The starting design is a 72-residue helical minibinder that lays its second and third helices across strands and loops of its target, a sequence from Methylobacterium 3-deoxy-7-phosphoheptulonate synthase that may be a single domain of the enzyme.

Target: MADVGMIIMVEKDKRADIQNVAKSLEEKGLHIQETIPRFRTIVGTSDSGLIGTFKSVAGVETVRPQATFQLPDMDEKVPQ

Starting binder: SVRARKRRLRRVVERFLREMRRLGLADAGPYAFAPPIYRDLMEEPDLSLDAVRQFARWADAILARYRRQLAQ

Predicted structure:
Amino acid sequence: MADVGMIIMVEKDKRADIQNVAKSLEEKGLHIQETIPRFRTIVGTSDSGLIGTFKSVAGVETVRPQATFQLPDMDEKVPQ
Amino acid sequence: SVRARKRRLRRVVERFLREMRRLGLADAGPYAFAPPIYRDLMEEPDLSLDAVRQFARWADAILARYRRQLAQ
């Protein structure tokens, strides 16, 4: 079972609750790499079969794979 | 000025989307997310330079990662 990159957008009216949304996603199997509140975005990895599960989490607007091809697991910080 | 920051943000977003298309990644998640992020930021009455710079760094990091993966 191979993990794939996931990028998730939180609903606009749930932006203040992004940490709670992230916790729910983590409980459902998302390995979170980055949370970007200003962009309402949560980035991580998970089993590809969990896309539907993540779409059902309260506060989730959009769930997409990061790419159509498999990406290696990335642990690098984005430079500031 | 806020107008200058909004123009800069538009340029950064348009460049990002164009580069993603050039790389064949128009179906990737970051491509789909950039327009709604842009709309949110443009709606802020006082769009900060920091927000524009944060988006630019995020976009550049994404492109750098994809270019590295595609080069291998």

Helix 2 puts Phe33 on the target's strands and Asp40 among target Lys12, Arg15 and Arg40, while helix 3 gathers Gln54, Phe55 and Trp58 around target Phe39. All structures and binding outcomes here come from computation, not experiment. Each variant makes one mutation in the incumbent, the best binder so far.

Phe33Arg replaces a ring that rests on target Ile7, Ile8, Met9, Thr41, Thr62 and Arg64. Versus the incumbent, the variant is predicted to bind far more weakly. No reliable binding pose emerges, probably because this largely nonpolar patch cannot compensate for burying a charge.

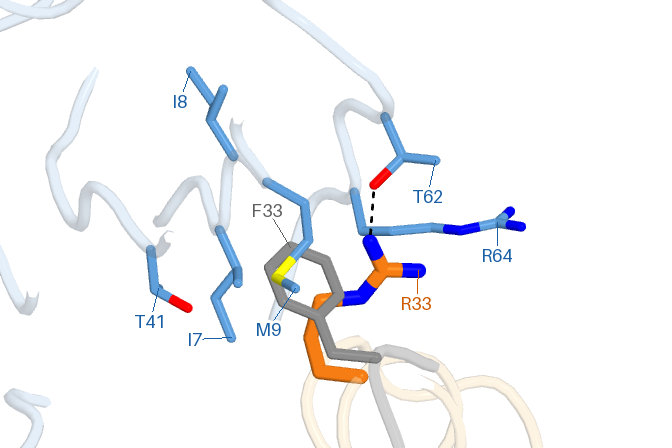
Phe33Arg, with the old side chain gray, the new one orange, and target Ile7, Ile8, Met9, Thr41, Thr62 and Arg64 blue. Dashes in these pictures mark polar contacts in a single prediction; the discussion ignores those that don't recur across predictions.

Gln54Phe changes a helix 3 residue that hydrogen-bonds to target Arg38 and leans on target Phe39. Predicted affinity drops sharply. The binder can no longer be placed with confidence; phenylalanine cannot make that hydrogen bond and may be too bulky here.

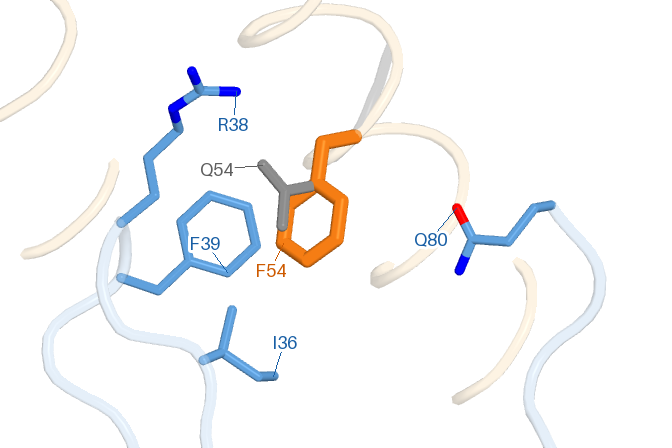
Gln54Phe laid onto the earlier pose, with target Ile36, Arg38, Phe39 and Gln80.

Val13Leu alters a helix 1 residue with no consistent target contact. Set against the incumbent, its modelled binding is superior, so Leu13 is carried forward. The leucine also stays off the target, and binder Pro30 loses its contact with target Gln66. The contacts don't explain the gain, though better packing within the binder is one possibility.

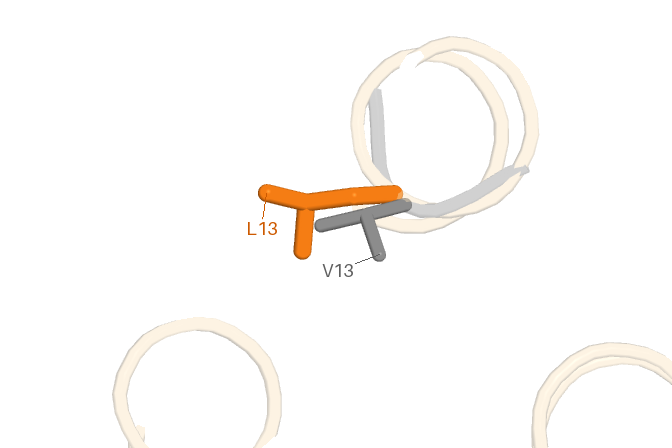
Val13Leu, with the old binder laid onto the new pose.

Ile62Val shortens a helix 3 side chain that has no regular partner on the target. The variant is predicted to perform on par with the incumbent and is not kept. Valine finds no partner either. Elsewhere, binder Glu44 pairs with target Arg38 and binder Gln69 meets target Leu71, while binder Tyr66 leaves target Ala67.

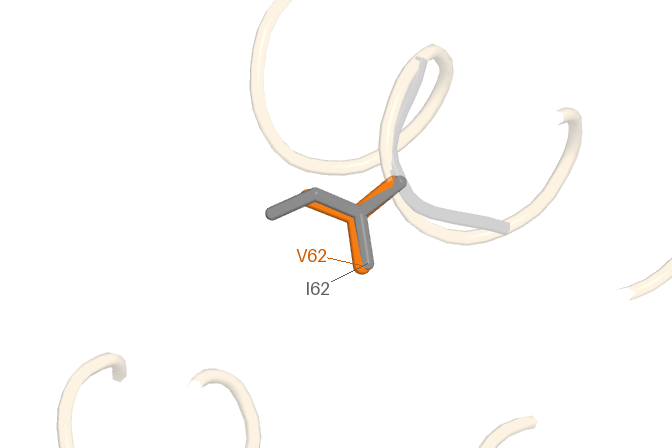
Ile62Val, with the old binder superimposed on the new pose.

Asp27Glu lengthens a loop residue that makes a backbone hydrogen bond with target Arg64. With it, the binder is expected to hold the target less tightly. Glu27 only grazes target Arg64 and Thr68, although binder Pro30 regains target Gln66. The charge is unchanged, so the shorter aspartate may better support the loop shape needed for that hydrogen bond.

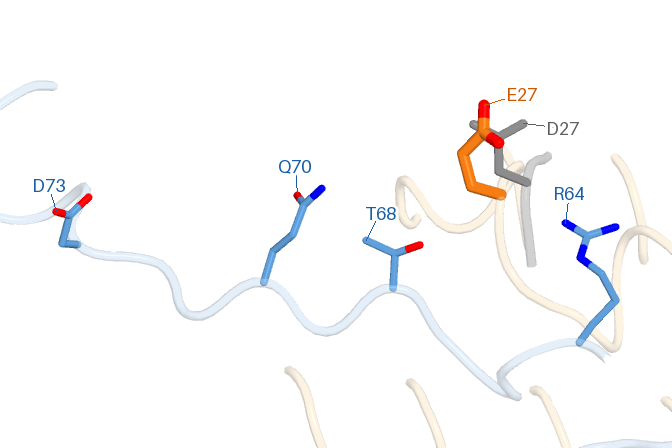
Asp27Glu beside target Arg64, Thr68, Gln70 and Asp73.

Ala28Ser adds a hydroxyl to the next loop residue, which just brushes target Arg64 and Ala67. As far as predicted binding goes, the mutation is neutral, and alanine stays. Serine skims the target from Arg64 to Thr68, apparently small enough to fit without gripping anything.

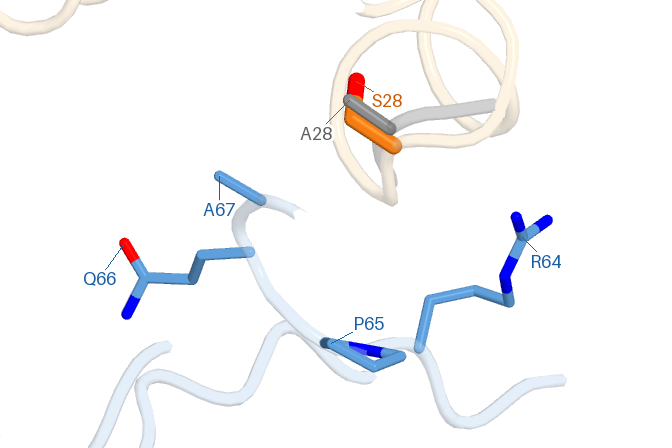
Ala28Ser with target Arg64, Pro65, Gln66 and Ala67.

Ala28Tyr puts a large ring at that same lightly engaged position. Compared with the incumbent, it is modelled as a weaker binder. Tyr28 does lie against target Gln66 and Ala67, but binder Asp40 loses its salt bridge to target Arg15, and binder Tyr66 moves its hydrogen bond from the backbone of target Gln66 to that of Ala67. Making room for the ring seems to cost more than it returns.

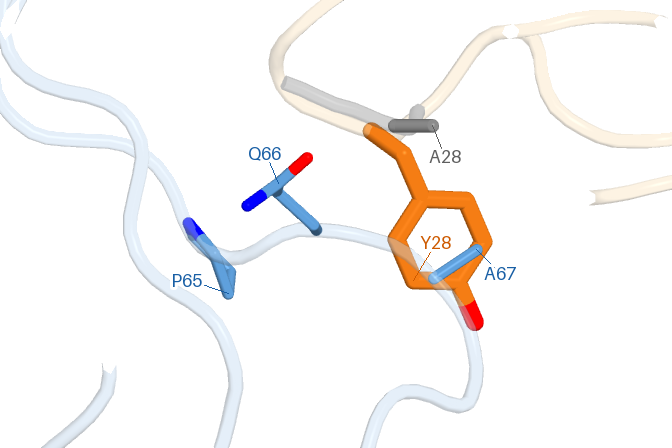
Ala28Tyr near target Pro65, Gln66 and Ala67, with the old binder laid onto the new pose.

Gln54Tyr revisits the glutamine that touches target Arg38 and Phe39. Computed affinity decreases greatly. Tyr54 sits against target Phe39 and Met74, but the pose shifts and the hydrogen bond to target Arg38 disappears. Binder Ala51 also leaves that arginine, and binder Tyr66 loses its bond to the target backbone. An aromatic ring here probably prevents the original seating.

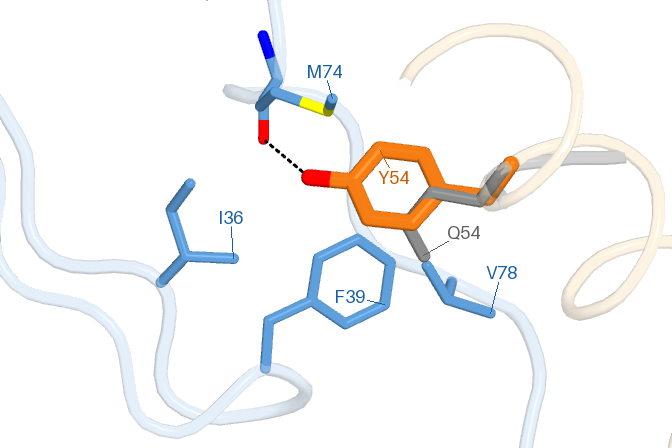
Gln54Tyr with target Ile36, Phe39, Met74 and Val78, the old binder overlaid on the new pose.

Phe55Trp enlarges a helix 3 ring that contacts target Phe39. Set beside the incumbent, its predicted binding is indistinguishable, so phenylalanine remains. Trp55 keeps the contact, and binder Asp27, Pro30 and Leu41 pick up packing with no evident benefit. There appears to be room for a larger aromatic.

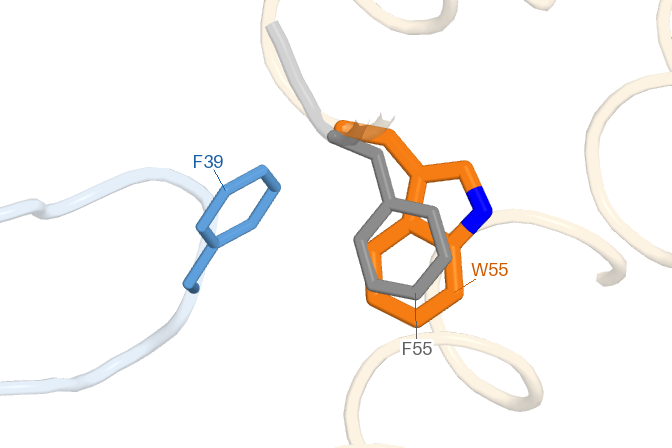
Phe55Trp and target Phe39, with the old binder laid onto the new pose.

Leu41Met swaps a helix 2 residue that lies against target Arg38. In the prediction, the variant performs far worse than the incumbent. Met41 loses that contact and hardly reaches target Phe39. Branched leucine may support the arginine's aliphatic stem in a way that flexible methionine does not.

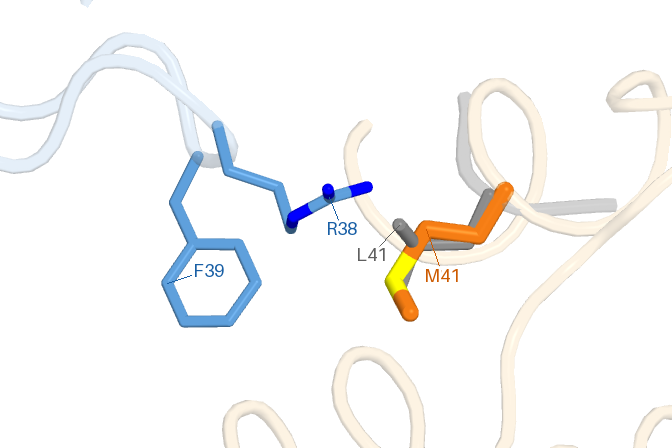
Leu41Met next to target Arg38 and Phe39.

Glu43Gln removes the charge from a helix 2 residue salt-bridged to target Lys12. With this mutation, the binder is expected to bind about as tightly, and the incumbent stands. Gln43 hydrogen-bonds to the same lysine, suggesting that a polar partner is enough.

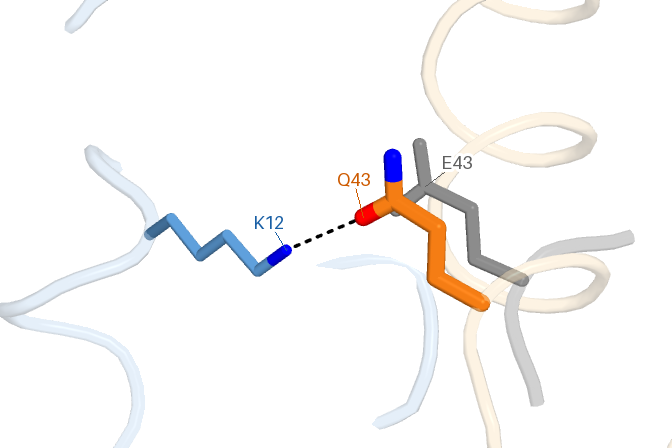
Glu43Gln with target Lys12.

Asp50Arg reverses the charge of a helix 3 residue in marginal contact with target Arg38. For computed binding, the change is neutral and is not adopted. Arg50 makes no lasting target contact, so its charge probably matters little. Among the changes elsewhere, binder Glu44 gains a salt bridge to target Arg38 and binder Tyr66 reaches target Leu71.

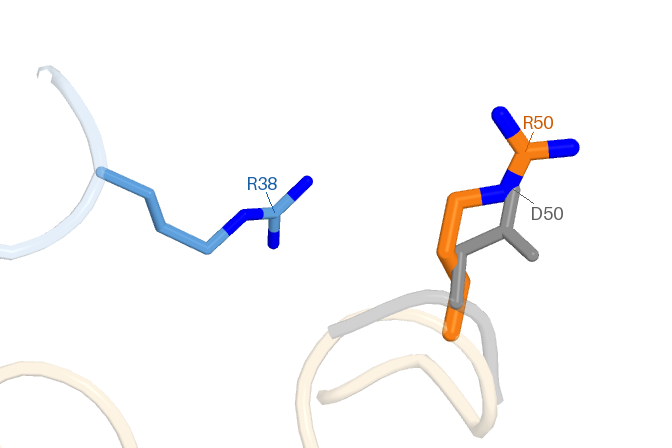
Asp50Arg with target Arg38.

Ile37Leu moves the branch point of a helix 2 side chain that touches target Met9 and Phe39. Next to the incumbent, the variant is predicted to bind much more weakly. It yields no dependable pose. Since the two residues are isomers of similar hydrophobicity, the likely issue is shape.

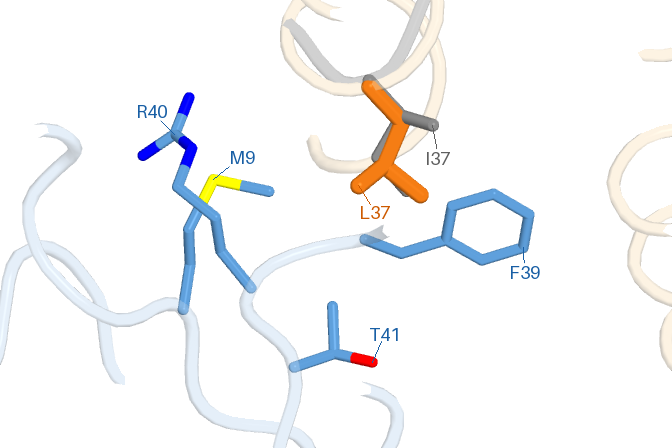
Ile37Leu laid onto the earlier pose, among target Met9, Phe39, Arg40 and Thr41.

Gln54Asp puts a short acid in place of the amide that contacts target Arg38 and Phe39. Modelled affinity decreases. Asp54 forms a salt bridge with that arginine but gives up the phenylalanine, and binder Leu41 comes off the arginine. Taken with the aromatic variants, this suggests that glutamine suits the site by combining reach, a slim shape and hydrogen bonding.

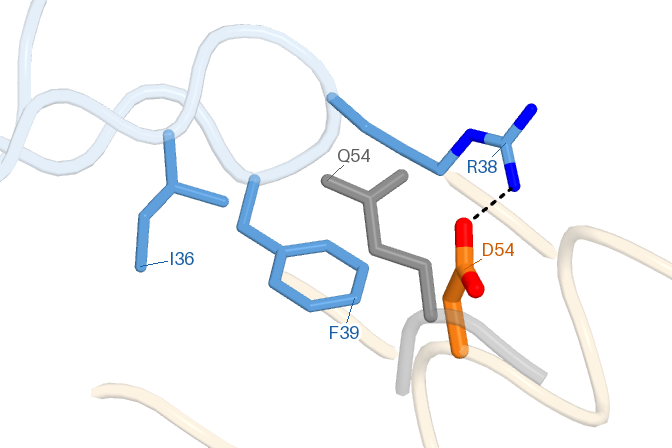
Gln54Asp beside target Ile36, Arg38 and Phe39.

Tyr66Phe removes the hydroxyl from a helix 3 residue that hydrogen-bonds to the backbone of target Gln66 and rests on target Ala67. Weighed against the incumbent, its predicted binding is superior, and Phe66 joins Leu13 in the new incumbent. The ring still covers target Ala67, while binder Asp27, Pro30 and Gln69 gain packing on target Thr68, Gln66 and Leu71, respectively. Releasing the hydrogen bond may let the surrounding surfaces settle closer.

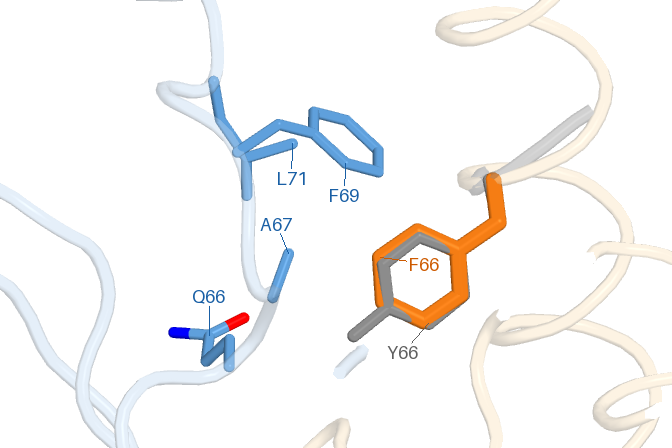
Tyr66Phe with target Gln66, Ala67, Phe69 and Leu71, the old binder overlaid on the new pose.

Pro30Asp replaces a proline early in helix 2 that nestles against target Ile7 and Gln66. Against the target, the variant is computed to perform far worse than the incumbent. Asp30 only brushes these residues and target Ala67, and binder Asp27 and Gln69 lose their recently gained packing. A carboxylate is probably a poor substitute for a compact nonpolar ring beside an isoleucine.

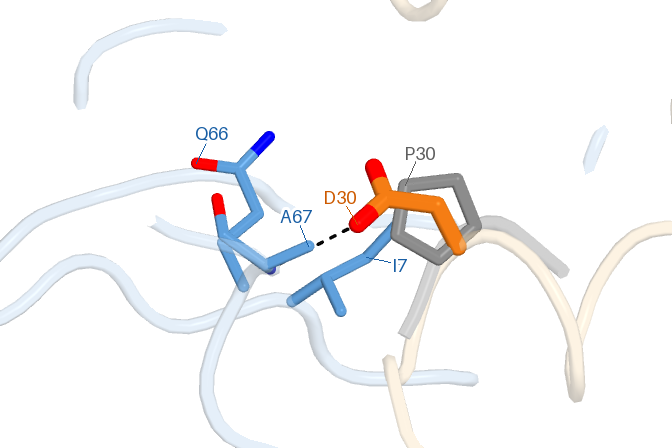
Pro30Asp near target Ile7, Gln66 and Ala67.

Phe55Arg exchanges one of the rings on target Phe39 for a long, charged side chain. With it, the binder is predicted to bind far less tightly. No convincing pose is found. Given that tryptophan is tolerated, the position seems to need a large hydrophobic surface, and nearby target Arg38 may also repel the new charge.

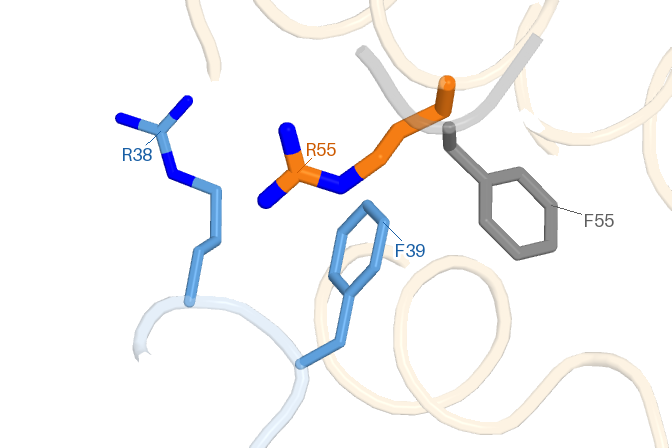
Phe55Arg laid onto the earlier pose, with target Arg38 and Phe39.

Trp58Asn puts a small amide in place of another helix 3 ring touching target Phe39. As far as modelled binding goes, it is strongly detrimental. The binder's placement becomes uncertain, plausibly because asparagine leaves bare much of the nonpolar surface that tryptophan covers.

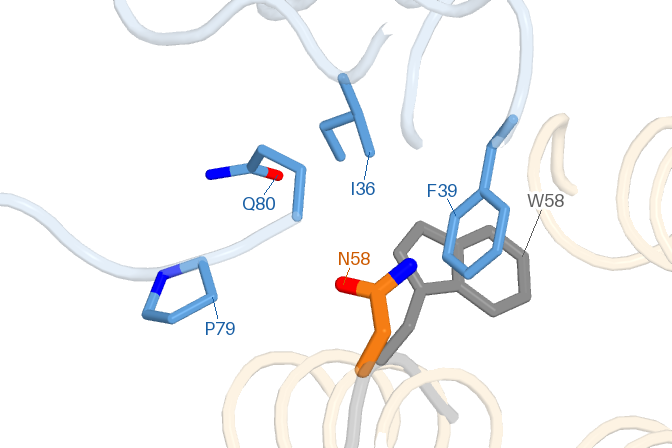
Trp58Asn laid onto the earlier pose, with target Ile36, Phe39, Pro79 and Gln80.

Ile62Thr introduces a hydroxyl where isoleucine has no stable target contact. Versus the incumbent, predicted binding is about the same, and isoleucine is retained. Thr62 likewise stays clear of the target, which may explain the tolerance, although binder Ile37 loses its contact with target Met9.

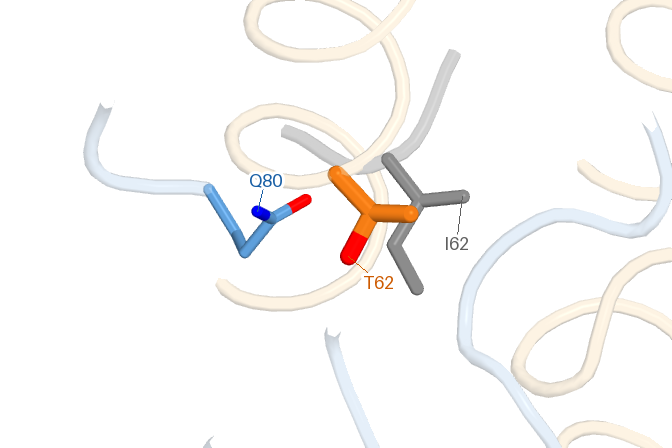
Ile62Thr with target Gln80.

The best design overall carries Val13Leu and Tyr66Phe. It has a confidently modelled interface and is predicted to bind far better than the start.

Final binder: SVRARKRRLRRVLERFLREMRRLGLADAGPYAFAPPIYRDLMEEPDLSLDAVRQFARWADAILARFRRQLAQ

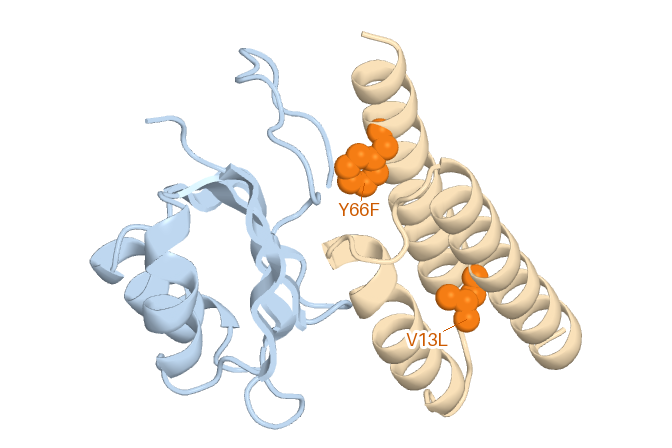
The final complex, with the target pale blue, the binder pale orange, and the side chains changed by Val13Leu and Tyr66Phe as orange spheres.

The predictions favor closely fitted nonpolar side chains at two neighboring sites. On the target's strands, around Ile7 and Met9, they favor the binder's compact Pro30 and aromatic Phe33. Around target Arg38 and Phe39, they favor the binder's branched Leu41, a large aromatic at position 55, and Trp58. Binder Ile37 links the two sites, and its exact shape seems to matter. Beyond these, phenylalanine is preferred over tyrosine at binder position 66, against target Ala67, and leucine over valine at position 13, away from the interface.

Among polar binder residues, the predictions favor Gln54 against target Arg38 and Phe39, and Asp27 in the loop beside target Arg64. Binder Asp40 retains its salt bridges to target Lys12, Arg15 and Arg40, though no variant tests it. Binder position 43 accepts glutamate or glutamine, position 28 accepts alanine or serine, and positions 50 and 62 tolerate the changes tried.

For predicted binding, avoid trading the binder's rings at 30, 33, 55 and 58 for charged or small polar side chains, adding aromatic bulk at 28 or 54, or shortening 54 to aspartate for a salt bridge. Be wary of conservative swaps at the interface too, since Asp27Glu, Ile37Leu and Leu41Met all lower the computed affinity.